User: What surface does this nanobody cover on its target, a bacterial Hpt domain-containing protein?

Target: MAFGYQHPSTDGRWILSEVGMRDEHDSDGGPILSSFRDDPEMTELIDYFVKALPERIAALEEAWQAADVASLKRIAHQLKGSAVGFGFEAIGQAACELEAPLAEAPVGEDVVSGIEAQFRRLVDLCSRAAMDAS

Starting nanobody: QVQLQESGGGLVQAGGSLRLSCAASGSIISRSVNGWYRQAPGKEREFVATISRSGSTYYADSVKGRFTISRDNAKNTVYLQMNSLKPEDTAVYYCAVKRLDEDSGFILTRYWGQGTQVTVSS

Modelled complex:
Amino acid sequence: MAFGYQHPSTDGRWILSEVGMRDEHDSDGGPILSSFRDDPEMTELIDYFVKALPERIAALEEAWQAADVASLKRIAHQLKGSAVGFGFEAIGQAACELEAPLAEAPVGEDVVSGIEAQFRRLVDLCSRAAMDAS
Amino acid sequence: QVQLQESGGGLVQAGGSLRLSCAASGSIISRSVNGWYRQAPGKEREFVATISRSGSTYYADSVKGRFTISRDNAKNTVYLQMNSLKPEDTAVYYCAVKRLDEDSGFILTRYWGQGTQVTVSS
């Protein structure tokens, strides 16, 4: 029984759950849309956030090339907080997954080599964020 | 510290008009998304109207054509002109401001006014 998150939860027989299924949309390579895209108060704000993401990506890649752990952690922390507020939960989760090992790591180059998957996922998701109507 | 002061509520007969005002301390109206919400007894707060940072306006279907949101940047005030009022418009009306702080990592902060009662009698 592969009980990834398992338990006697609301559906009771959560077996297999979600481990392989829950990332299907995130791995297809298509655009990622805000969960607030239908909120008229958010339309212009989401557009502004999405248009700022290329600068965030460039900063992440620069920090990665320099093995700059402090900058990687700071940018991931900022994206974790802001992306959820703009309705990009997958970006927020990927930012959290990058930040966590950076916060716990001993000083040294080994932490950077162990987090490449987290870094590349965050950059990929940020590059795919889009406005539905623009 | 931002504070919102609402005014213009009251009792009015069906078919009548009211103009609500929301004055903000400090010059944040022109750089924010400004909105009006309402909450009738026993119901959840619902969206009424918004004006974006660029001046684009949006309305709930139930008020479209009767209500007009506007903004006076020089007075730091947002308005809701309510015409052809119906008993169903009876609610507490709340002003809201969403302010984006670009320098702190794109943090959104929402501020609410205290609310003003609008009562439409039949």

Model: It covers a helical face, with the target's acidic Glu41 and Glu44 beside a hydrophobic patch of Met42, Leu45, Tyr48, Phe49 and Phe86. Numbering runs sequentially along each chain, without an antibody scheme. Every structure, gain and loss here is a computational estimate rather than a measurement.

User: What do p.Gly105Ser and p.Phe106Val, in the binder's CDR3, do in the first round?

Model: They cause a large predicted loss. Gly105 only grazes the target, while Phe106 rests against its Tyr48, Phe49, Ala52 and Phe86. Valine may cover too little of that patch, but the variant has no reliable pose, so its contacts are unknown.

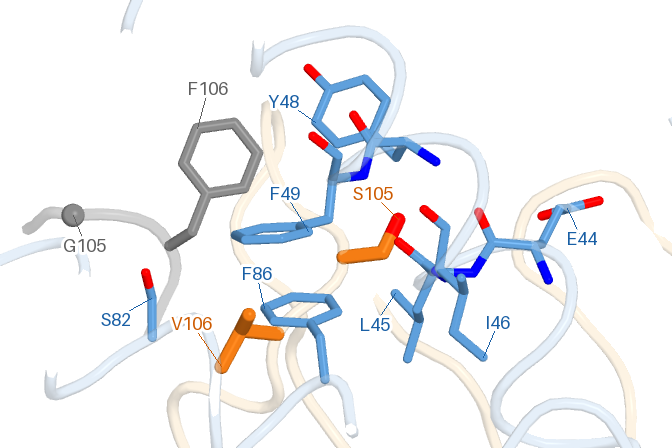
Substitutions p.Phe106Val and p.Gly105Ser are overlaid on the earlier pose, old side chains gray and new ones orange, with target residues including Tyr48 and Phe49 blue. In every panel, a dashed line is a polar contact in that particular model; the text follows the consensus of the predictions, so the two can differ.

User: What about p.Ser54Arg, p.Gly105Leu and p.Arg110Ala?

Model: This is a much poorer predicted binder, with no dependable placement. Ser54 in CDR2 normally hydrogen-bonds to target Glu44, and Arg110 forms a salt bridge with target Glu41. Alanine cannot pair with that charge, which may contribute.

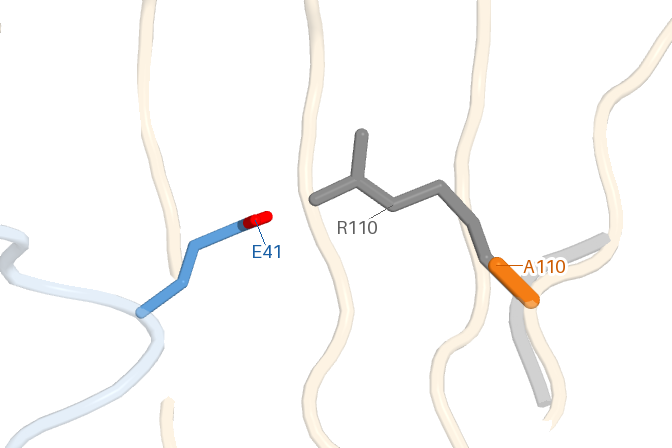
Substitution p.Arg110Ala is overlaid on the earlier pose beside target Glu41.

User: And p.Leu100Ala, p.Gly105Asn and p.Phe106Val?

Model: The predicted loss is large. Leu100 in CDR3 sits against target Leu45, Tyr48 and Phe86. Shrinking it along with Phe106 plausibly strips away hydrophobic contact, though the new pose is uncertain.

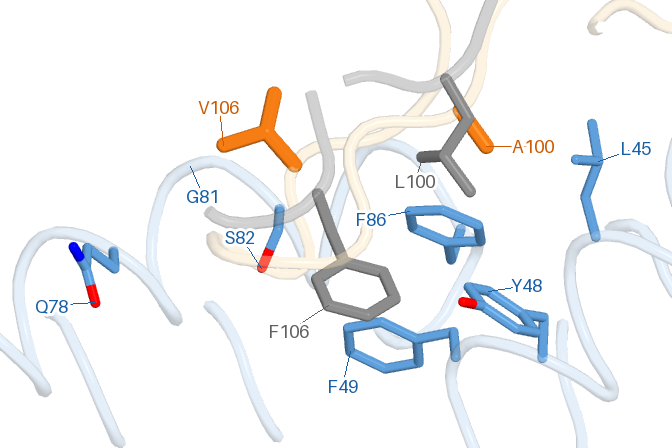
Substitutions p.Phe106Val and p.Leu100Ala are overlaid on the earlier pose near target Leu45, Tyr48 and Phe86.

User: How do p.Glu102Trp, p.Gly105Tyr and p.Phe106Leu fare?

Model: They make a far poorer predicted binder. Tryptophan removes the carboxylate of Glu102, a hydrogen-bond partner of target Tyr48, while tyrosine adds bulk and leucine replaces a ring. Without a trustworthy pose, the cause stays open.

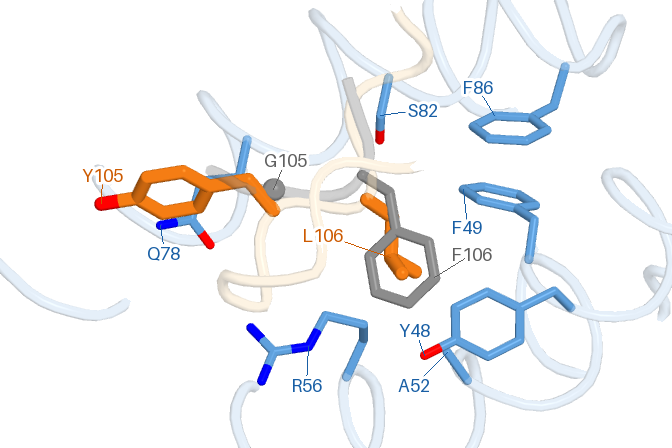
Substitutions p.Phe106Leu and p.Gly105Tyr appear with target Phe49, Arg56 and Gln78.

User: What happens with p.Ser54Gly and p.Leu108Pro?

Model: A large predicted loss follows, with no clear pose. Leu108 lies against target Met42 and Leu45, and proline might distort CDR3 there. Glycine also lacks the hydroxyl that Ser54 offers target Glu44.

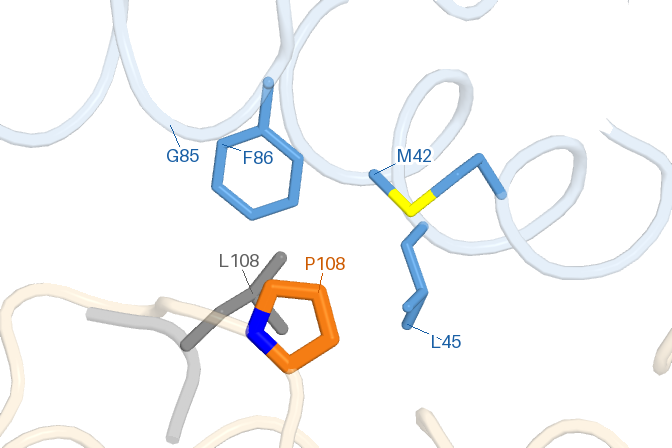
Substitution p.Leu108Pro appears with target Met42 and Leu45.

User: And p.Thr50Arg, p.Ser54Arg and p.Leu100Tyr?

Model: Predicted binding falls sharply. Thr50 in CDR2 touches target Pro40 and Glu41, and Leu100 meets the hydrophobic patch. Larger residues may crowd both sites, though the variant cannot be placed reliably.

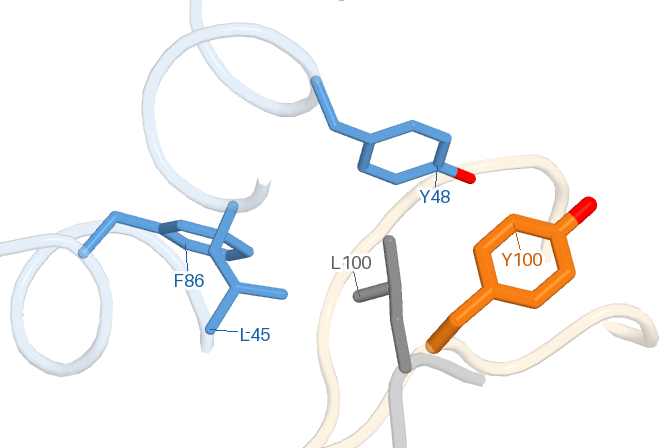
Substitution p.Leu100Tyr appears with target Leu45, Tyr48 and Phe86.

User: What of p.Thr50Trp, p.Ser52Asn and p.Leu100Trp?

Model: They also bring a large predicted loss, so the start remains the best design so far. Ser52 originally hydrogen-bonds to target Glu44. The new contacts are unresolved, but the tryptophans may be too bulky for the spaces Thr50 and Leu100 occupy.

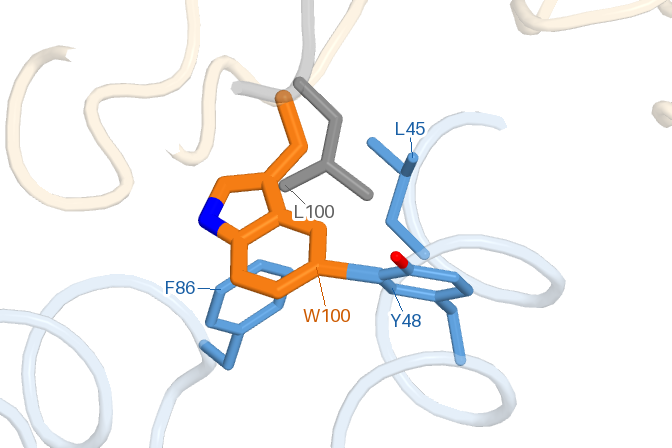
Substitution p.Leu100Trp is shown among target Leu45, Tyr48 and Phe86.

User: How about p.Gly105Phe and p.Phe106Ile?

Model: This pair gives a predicted gain and becomes the best design so far. Where glycine hardly makes contact, Phe105 reaches target Phe49, Ala52, Arg56, Gln78, Leu79 and Ser82. Ile106 retains target Tyr48 and Phe86 and adds a backbone hydrogen bond to Ser82. Binder Ile107 now touches that serine too, while Ser54 loses its backbone bond to target Glu44.

Moving the ring seems to cover more surface. The similar Tyr105 and Leu106 pairing loses alongside Trp102, so exact shape or the accompanying substitution probably matters.

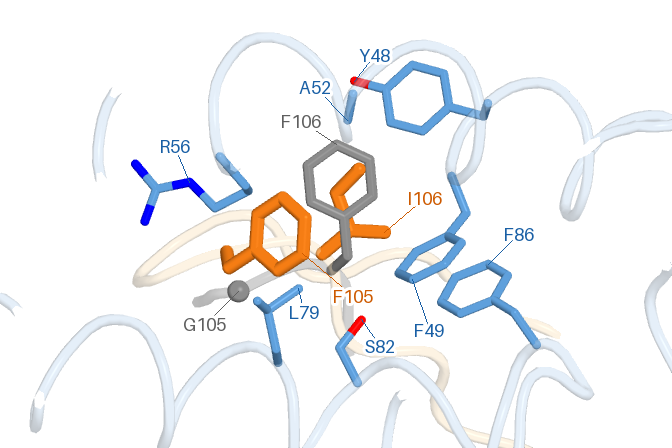
Substitutions p.Phe106Ile and p.Gly105Phe appear with target Phe49, Arg56, Leu79 and Ser82.

User: What do p.Gly35Ile and p.Leu100Asn do to that design?

Model: They produce a large predicted loss and an uncertain pose. Gly35 in CDR1 lies just within reach of target Glu41, perhaps leaving no room for isoleucine. Polar asparagine probably suits Leu100's hydrophobic surroundings poorly.

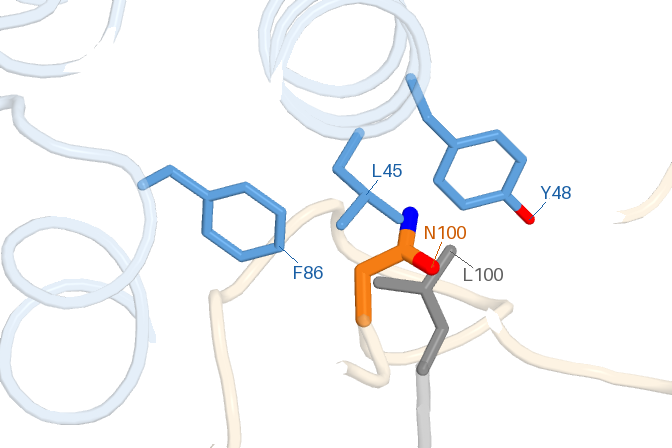
Substitution p.Leu100Asn is overlaid on the earlier pose near target Leu45, Tyr48 and Phe86.

User: And p.Arg53Ser, p.Ser104Val and p.Phe105Ser?

Model: The result is a much poorer predicted binder. Arg53 and Ser104 make backbone hydrogen bonds to target Glu44 and Gln78, respectively. No credible pose shows whether these survive, but serine is unlikely to replace Phe105's broad contact.

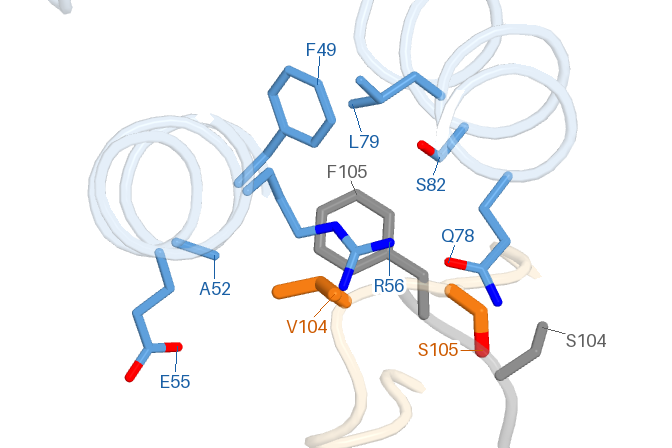
Substitutions p.Phe105Ser and p.Ser104Val appear with target Phe49, Arg56 and Gln78.

User: What comes of p.Asn34Phe, p.Thr50Met and p.Ile106Val?

Model: The round ends in a large predicted loss. Asn34 and Thr50 both grow near target Glu41, while valine trims the side chain facing target Tyr48 and Phe86. Crowding and lost packing are both possible, with the pose unresolved.

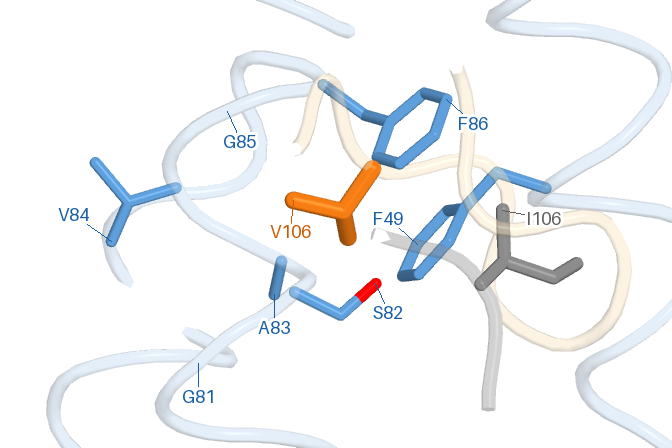
Substitution p.Ile106Val is overlaid on the earlier pose near target Phe49, Ser82 and Phe86.

User: How do p.Arg53Tyr, p.Tyr58Phe and p.Ile107Val compare?

Model: Predicted binding is far poorer. The original residues meet target Glu44, Pro40 (faintly) and Ser82, respectively. Two substitutions are conservative, and with no reliable new pose, the contacts do not explain so large a drop.

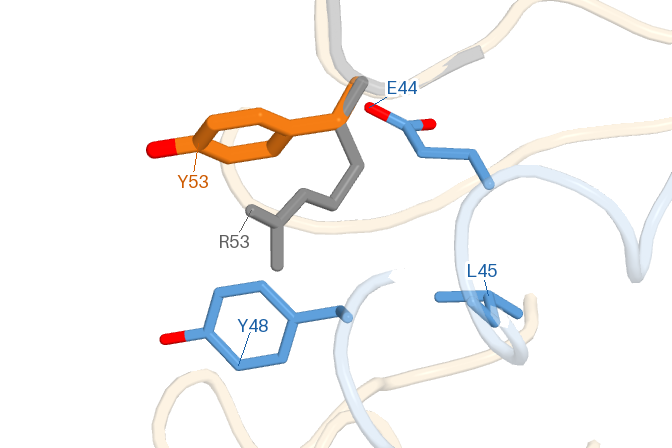
Substitution p.Arg53Tyr is overlaid on the earlier pose near target Glu44, Leu45 and Tyr48.

User: What about p.Ser52His, p.Ile106Trp and p.Leu108Tyr?

Model: They give a large predicted loss. His52 and Tyr108 add hydrogen bonds to the target backbone at Pro40 and Gly85. However, Trp106 leaves target Tyr48, Ser82 and Phe86 for Phe49, Leu53, Arg56 and Leu79. Binder Phe105 loses target Phe49, and binder Glu102 loses target Tyr48. Tryptophan may compete for Phe105's site, outweighing the new bonds.

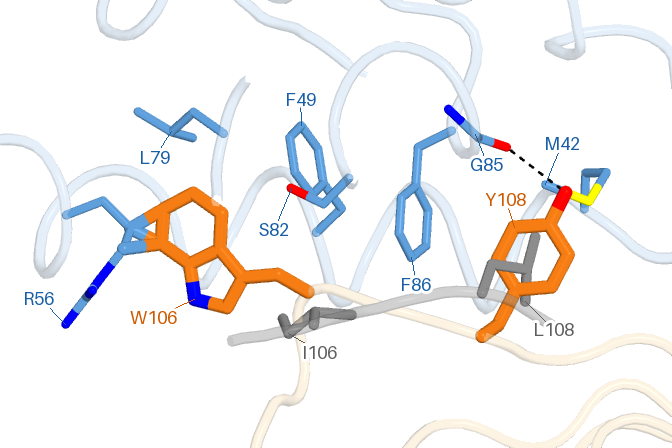
Substitutions p.Ile106Trp and p.Leu108Tyr appear with target Met42, Phe49, Arg56 and Gly85.

User: And p.Ser52Arg, p.Glu102Tyr and p.Ile107Phe?

Model: This is a better predicted binder, and all three carry forward. Ser52 by now only brushes target Glu44, whereas Arg52 lies against it and hydrogen-bonds to the target's Pro40 backbone. Its length and positive charge plausibly suit this acidic edge. Tyr102 gives up target Tyr48, and Phe107 only skims Ser82 and Phe86.

Elsewhere, binder Thr50 and Ser54 gain hydrogen bonds to target Glu41 and Glu44, and Ile106 reaches target Phe49. No single substitution can take the credit.

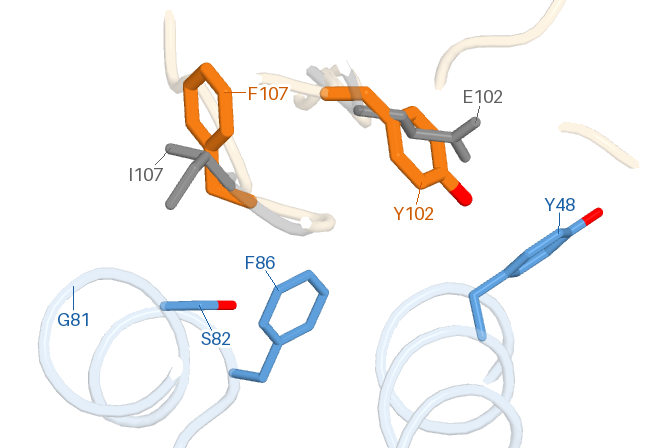
Substitutions p.Ile107Phe and p.Glu102Tyr appear with target Tyr48, Ser82 and Phe86.

User: What follows from p.Val33His, p.Asn34Arg and p.Arg53Phe?

Model: There is a large predicted loss, with no settled pose. Val33 in CDR1 nestles against target Glu41 and Leu45, Asn34 grazes Glu41, and Arg53 meets target Glu44 and Tyr48. Crowding in CDR1 or losing Arg53's charge could contribute.

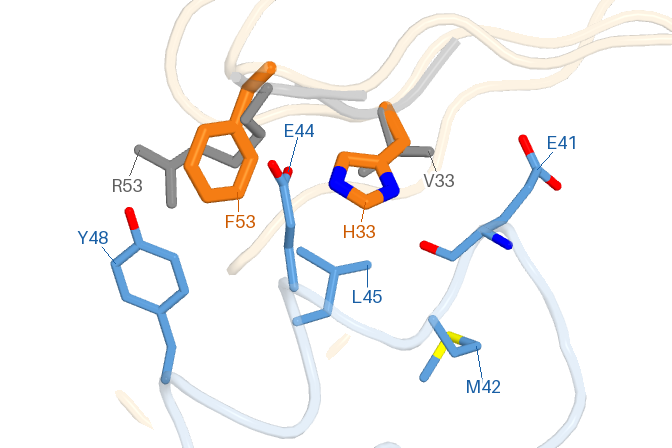
Substitutions p.Val33His and p.Arg53Phe are overlaid on the earlier pose near target Glu41, Glu44 and Leu45.

User: How about p.Lys98Phe, p.Arg99Tyr and p.Tyr102Glu?

Model: Together they yield a predicted gain and become the best design so far. Phe98 trades lysine's salt bridge with target Glu41 for packing against it, still touching Met42 and Leu45, which may prefer a nonpolar neighbor. Position 99 makes no steady contact before or after. Restored Glu102 again hydrogen-bonds to target Tyr48, and Phe107 settles against target Gly81.

These changes apparently outweigh losing the hydrogen bonds from binder Gly35 and Thr50 to target Glu41, and Arg53's contact with target Tyr48.

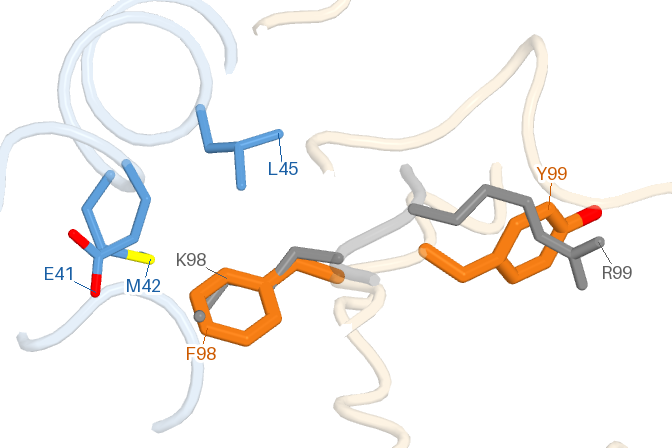
Substitutions p.Lys98Phe and p.Arg99Tyr appear with target Glu41, Met42 and Leu45.

User: And p.Arg53Lys, p.Ser56Asn and p.Phe107Leu?

Model: They make a much poorer predicted binder. Arg53 and Ser56 have only marginal contact around target Glu44, while Phe107 covers target Gly81 and Ser82. A flat ring may fit there, but earlier designs tolerate isoleucine, and without a dependable pose the cause is unclear.

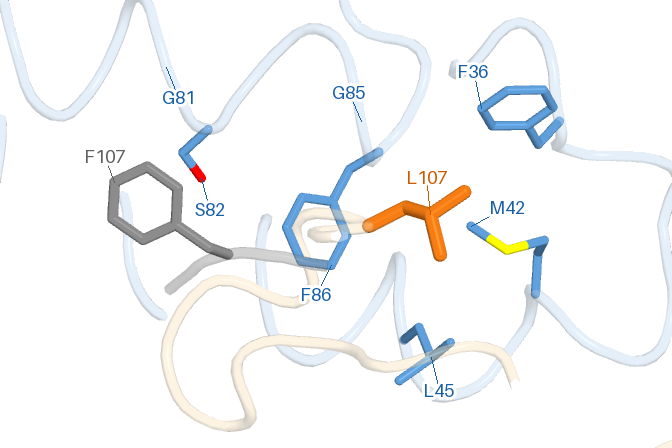
Substitution p.Phe107Leu is overlaid on the earlier pose near target Gly81 and Ser82.

User: Which design is best overall?

Model: The one carrying p.Ser52Arg, p.Lys98Phe, p.Arg99Tyr, p.Gly105Phe, p.Phe106Ile and p.Ile107Phe, a far better predicted binder than the start, with a confidently modelled interface.

Final nanobody: QVQLQESGGGLVQAGGSLRLSCAASGSIISRSVNGWYRQAPGKEREFVATIRRSGSTYYADSVKGRFTISRDNAKNTVYLQMNSLKPEDTAVYYCAVFYLDEDSFIFLTRYWGQGTQVTVSS

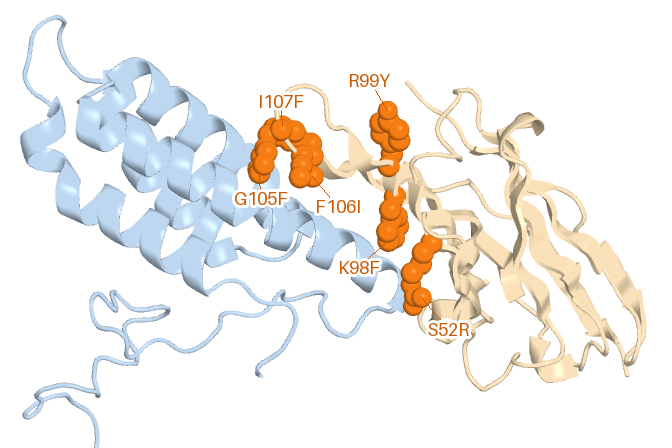
The final complex shows the target in pale blue and the binder in pale orange, with side chains that differ from the start as orange spheres.

User: What does this target want from a binder?

Model: The predictions favor a hydrophobic CDR3. Binder Phe98, Leu100, Ile106 and Leu108 cover the target's Met42, Leu45, Tyr48 and Phe86, while rings at 105 and 107 extend toward its Leu79 and Gly81. They also favor polar partners around that core: binder Tyr37 for target Glu41, Arg52 and Ser54 for target Pro40 and Glu44, and Glu102 for target Tyr48. Binder Arg110 ends up against target Phe36, bonding to the Gly85 backbone.

They disfavor combinations that replace Leu100, shrink Phe105, enlarge binder positions 33 to 35 or 50, or put tryptophan at 106 or proline at 108. Every round changes several residues, so each warning about a single position remains an inference.